A phenylalanine, set among aliphatic side chains on a helical face, is the landmark of this site on a HicA family addiction module toxin from Pseudomonadota. The binder is a nanobody, numbered sequentially rather than by an antibody scheme. All structures and binding effects here are computed from modelled interfaces, not measured.

Target: MKKFSSDKDIQKFVAMLIRSGWVYMHGSKHGKLRSPEGKKVTVPGSPSDKRAYKNFVTDIRKIARST

Starting nanobody: EVQLVESGGGLVQPGGSLRLSCAASGFTFDEWRMYWVRQAPGKGLEWVATISGSGKKKYYVDSVKGRFTISRDNAKKSLYLQMNSLRAEDTAVYYCARLIFYYDSSGYHETISLYRGQGTLVTVSS

Initially, the binder's CDR3 covers that phenylalanine, F13, along with target L17, V57 and I60, while CDR1 and CDR2 meet the target's C-terminal tail and P36/E37 loop.

### Candidate 1: G107->K

Binder G107, in CDR3, has no steady target contact. My read on the prediction for G107->K: probably no real difference. The lysine forms a salt bridge with target D9, perhaps offset by lost glycine flexibility. The starting design stays.

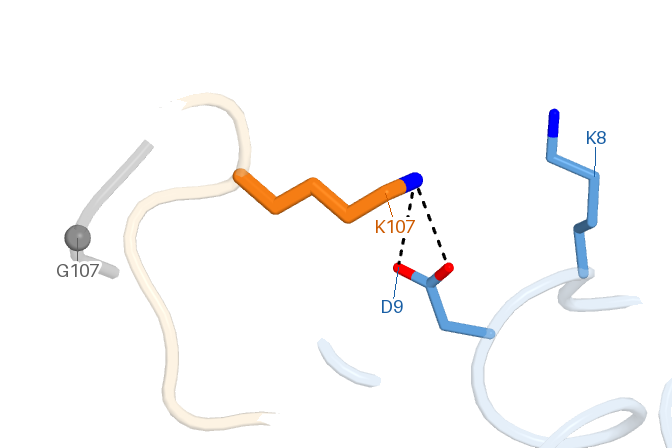
G107->K near target K8 and D9, with the old side chain gray, the new one orange and target residues blue. Only one of the repeated predictions is pictured each time, with dashes for its possible hydrogen bonds; only those that persist from model to model count as bonds in the text.

### Candidate 2: K57->R

Binder K57, in CDR2, also lacks a steady partner. Bottom line on K57->R: predicted binding is unaffected. Arginine only grazes target E37, probably too lightly to matter, so lysine stays.

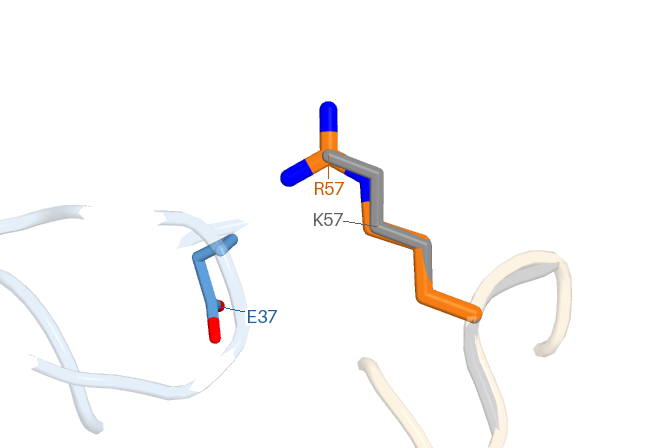
K57->R beside target E37.

### Candidate 3: L99->N

Binder L99, in CDR3, rests against target L17. For the L99->N variant, the modelled interface binds worse. Asparagine loses that contact and merely brushes target A64, suggesting that a polar amide suits this greasy patch poorly. Leucine stays.

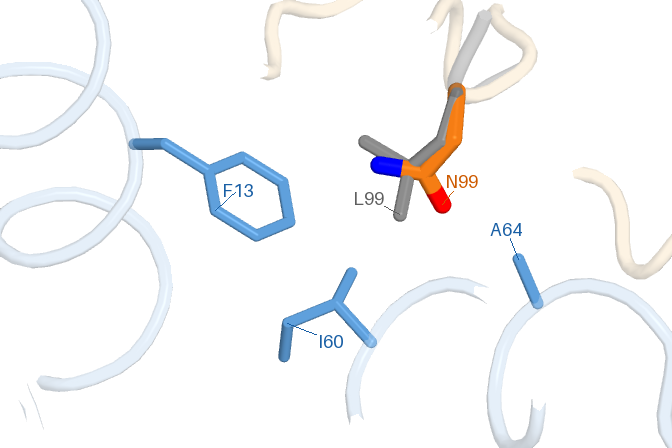
L99->N with target F13, I60 and A64.

### Candidate 4: H109->R

Binder H109, in CDR3, lies against target Y53. With H109->R, the binder's predicted hold tightens. Arginine keeps the Y53 contact and forms salt bridges with target D7 and D9, likely because it combines reach with a dependable positive charge. Binder framework W47 also gains a backbone hydrogen bond to target R19. This becomes the best design so far.

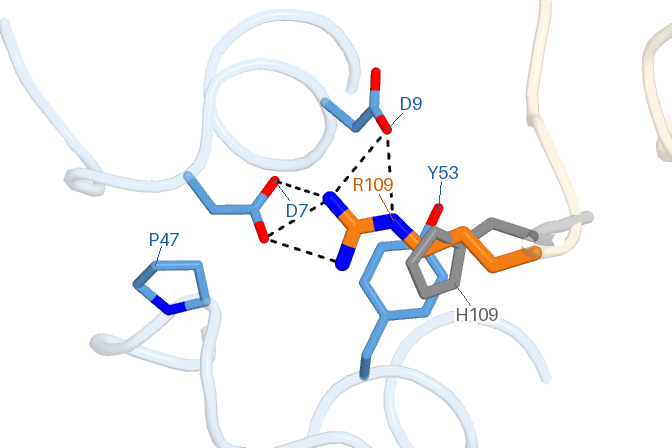
H109->R with target D7, D9, P47 and Y53.

### Candidate 5: R109->V

Binder R109 now engages target D7, D9 and Y53. The R109->V variant is predicted to lose a lot of affinity. Valine touches target V57 and hydrogen-bonds to Y53 through its backbone, but both salt bridges vanish, probably the main cost. Binder W47, L99 and E110 also lose contacts. Arginine stays.

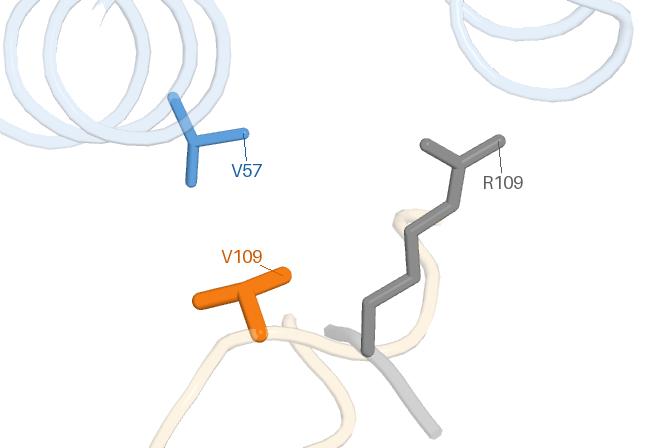
R109->V beside target V57.

### Candidate 6: Y59->F

Binder Y59, in CDR2, leans on target P36 and E37. The Y59->F variant is expected to bind about as strongly as the best design so far. Phenylalanine keeps both contacts, so the hydroxyl seems dispensable. The mutation is not kept.

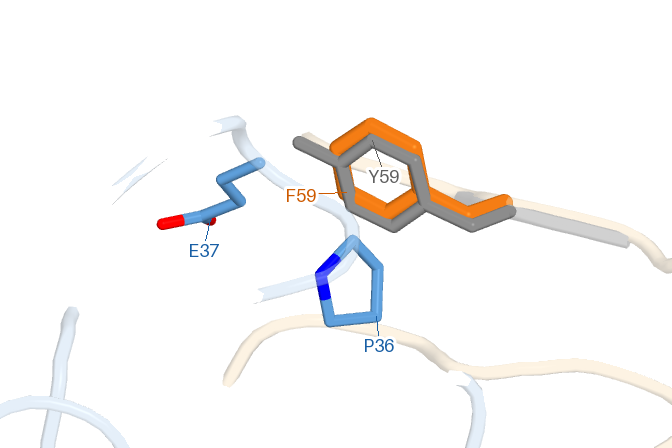
Y59->F against target P36 and E37.

### Candidate 7: K57->Y, R109->E, L114->R

Binder K57 grazes target E37, R109 engages D7, D9 and Y53, and CDR3's L114 touches M16. My read on this trio: probably a large loss in predicted affinity. No reliable pose emerges, so the new contacts are unknown. Glutamate facing two aspartates is a plausible problem, but the mutations cannot be separated, and all are dropped.

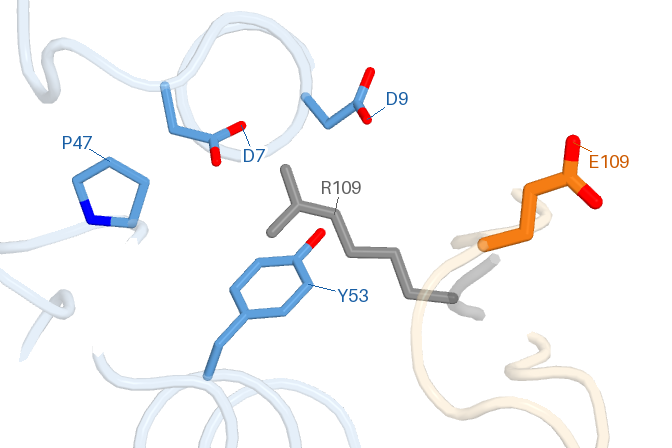
R109->E with target D7, D9, P47 and Y53.

### Candidate 8: E31->D, T50->S, L99->Q

Binder E31 (CDR1) pairs with target R65, T50 (CDR2) skims S20 and P36, and L99 now contacts M16, L17 and A64. Bottom line on these mutations: much poorer predicted binding. Aspartate keeps the salt bridge and serine still skims P36, while glutamine makes only glancing contacts. Lost hydrophobic packing would echo L99->N, though it is not isolated here. None carries forward.

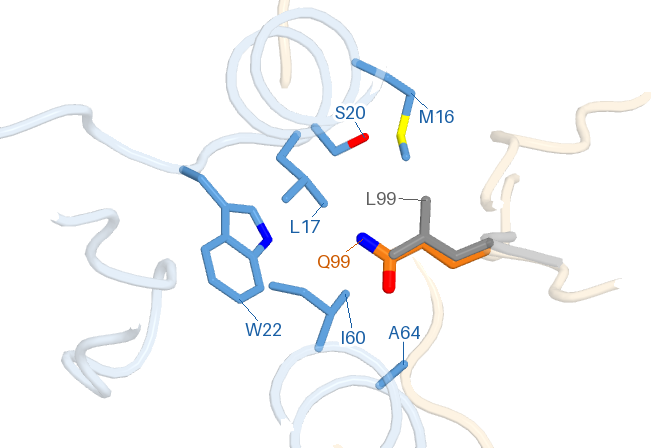
L99->Q among target M16, L17, S20, W22, I60 and A64.

### Candidate 9: R109->T

This mutation replaces the binder arginine spanning target D7, D9 and Y53. For the R109->T variant, the computed interface binds worse. Threonine retains the Y53 contact but neither salt bridge, again pointing to charge and reach. Arginine stays.

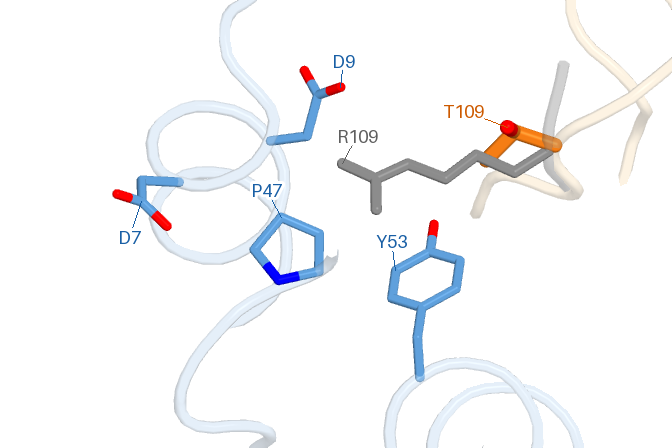
R109->T with target D7, D9, P47 and Y53.

### Candidate 10: R33->G, R109->Y, T111->I

Binder R33, in CDR1, pairs with target E37 and hydrogen-bonds to I63, A64 and S66. In CDR3, R109 meets target D7, D9 and Y53, and T111 touches F13. With these mutations, the predicted hold loosens sharply. The pose is too uncertain to interpret, although removing two well-connected arginines is a reasonable suspect. All three are discarded.

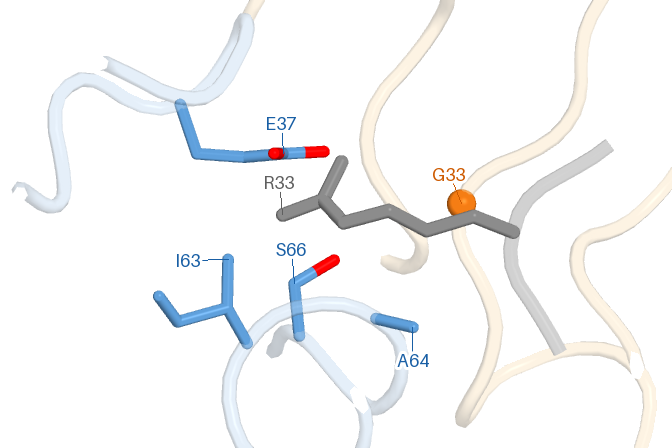
R33->G with target E37, I63, A64 and S66.

### Candidate 11: G53->R, S54->G, S113->T

In the binder's CDR2, G53 brushes target S66 and T67, and S54 hydrogen-bonds to T67. CDR3's S113 grazes target M16. This variant roughly keeps its predicted affinity. The arginine lies along target residues 65 to 67 and bonds to the R65 backbone, glycine lets go of T67, and threonine still grazes M16. Gains and losses may cancel, and nothing is kept.

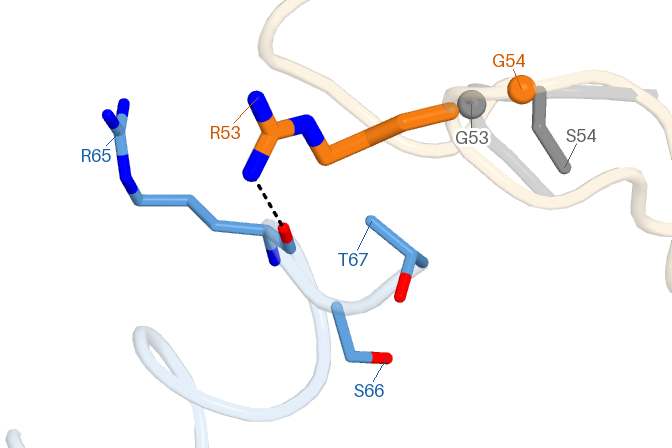
G53->R and S54->G along target R65, S66 and T67.

### Candidate 12: R33->L, S54->Y, Y59->R

Binder R33 bonds with target E37, I63, A64 and S66, S54 bonds with T67, and Y59 covers P36 and E37. Going by the prediction, this variant probably binds more strongly.

Leucine gives up the salt bridge but nestles against the same four target residues, keeping the backbone bond to A64. Tyrosine keeps the backbone-to-backbone bond with T67 and adds packing there, while the new arginine contacts only P36. Nonpolar packing may serve the tail better than polar bonds that compete with water, but no single mutation can take the credit. All three enter the best design so far.

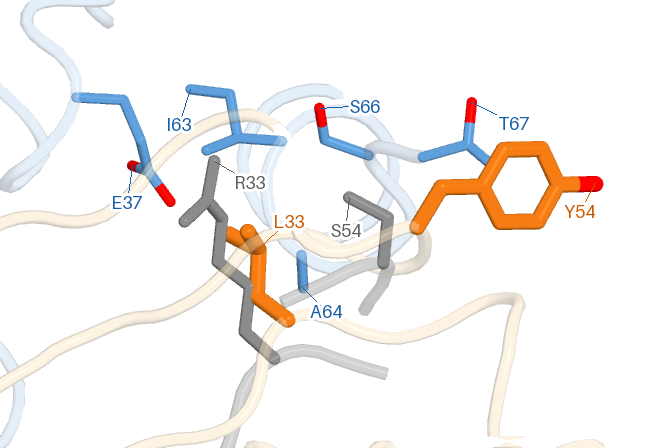
R33->L and S54->Y with target E37, I63, A64, S66 and T67.

### Candidate 13: E110->D

Binder E110, in CDR3, pairs with target R61, rests on V57 and bonds to Y53 through its backbone. My read on E110->D: probably a large drop in computed affinity. There is no trustworthy pose to explain it. Since the charge is unchanged, aspartate may simply be a methylene too short. Glutamate stays.

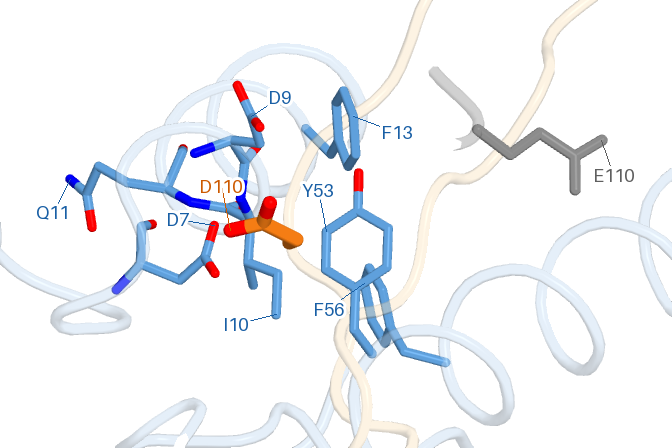
E110->D with target D7, D9, I10, Q11, F13, Y53 and F56.

### Candidate 14: G107->K

Binder G107 still has no steady partner. Bottom line on G107->K in this background: poorer predicted binding. Lysine bridges to target D9 just as before, so the contacts don't explain the difference. Possibly it now competes with binder R109 for that aspartate. Glycine stays.

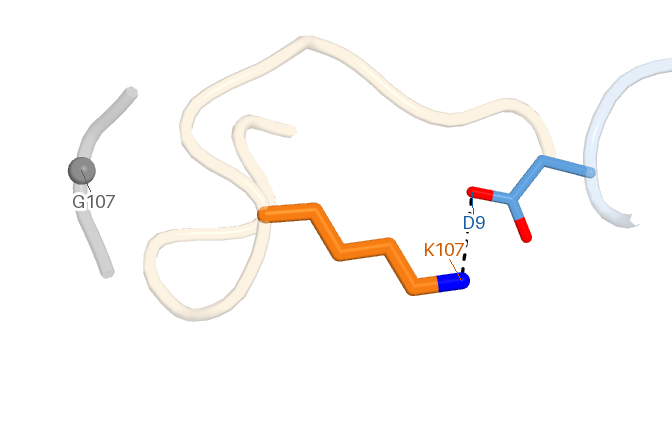
G107->K beside target D9.

### Candidate 15: Y54->S, R59->Y, S113->Y

Binder Y54 holds target T67, R59 touches P36, and S113 skims M16. For this variant, the modelled interface binds worse. The two reverted residues recover their earlier contacts, binder Y113 still only skims M16, and binder L33 loses target E37. L33 may need its companions from candidate 12, but S113->Y confounds that reading. None is kept.

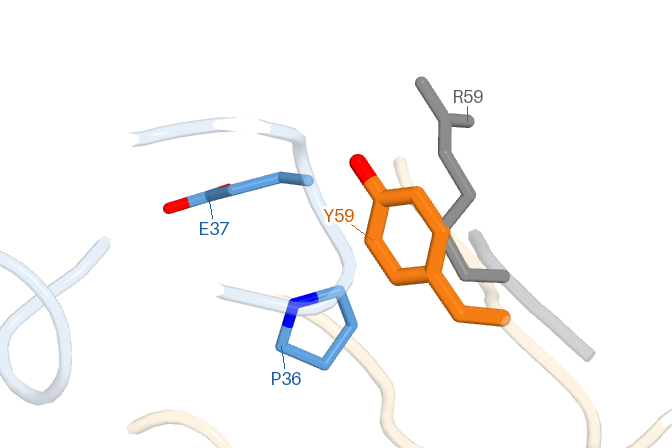
R59->Y against target P36 and E37.

### Candidate 16: F101->Q, E110->V, I112->F

In the binder's CDR3, F101 covers target V57, I60, R61 and A64; E110 engages Y53, V57 and R61; and I112 sits against F13, M16, V57 and I60. With these mutations, the predicted hold loosens greatly.

Glutamine offers only a hydrogen bond to R61, valine forfeits the salt bridge, and phenylalanine trades M16 for R61. Binder L99 and T111 also lose packing, and binder D104 approaches the like-charged target D9. The hydrophobic core appears disrupted, though the blame cannot be apportioned. All are dropped.

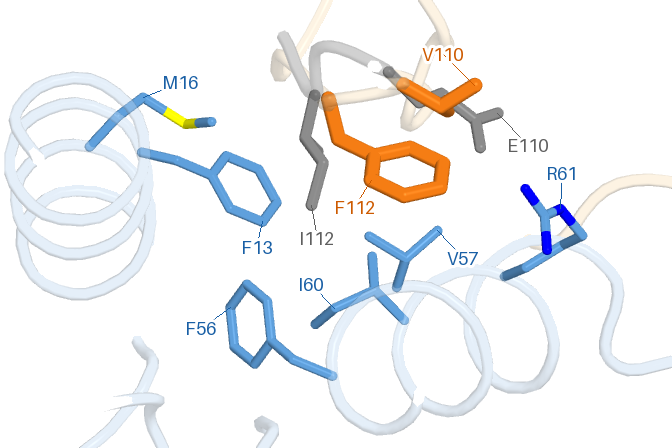
I112->F and E110->V with target F13, M16, F56, V57, I60 and R61.

### What the predictions favor

The best overall is candidate 12, carrying R33->L, S54->Y, Y59->R and H109->R. It is predicted to bind far better than the start, with moderate confidence in its modelled interface.

Final nanobody: EVQLVESGGGLVQPGGSLRLSCAASGFTFDEWLMYWVRQAPGKGLEWVATISGYGKKKRYVDSVKGRFTISRDNAKKSLYLQMNSLRAEDTAVYYCARLIFYYDSSGYRETISLYRGQGTLVTVSS

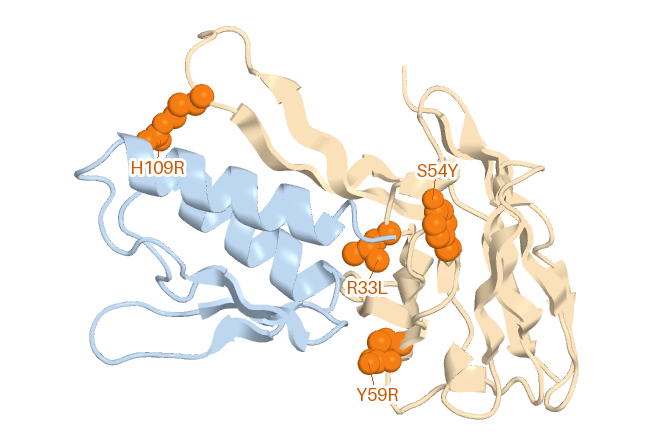
The final complex, with the target pale blue, the binder pale orange and side chains that differ from the start as orange spheres.

The predictions favor a hydrophobic CDR3 center, with binder L99, F101 and I112 covering target F13, M16, L17, V57, I60 and A64, though only L99 is tested alone. Around it they favor long, complementary charges: binder R109 for target D7 and D9, and binder E110 for target R61. At the target's tail and P36 loop, they prefer binder L33, Y54 and R59 as a set, with backbone hydrogen bonds preserved.

They argue against polar amides at binder position 99, short neutral residues at 109 and a shorter acid at 110. An extra salt bridge is no guarantee either: lysine at binder position 107 makes one in both backgrounds and improves predicted binding in neither.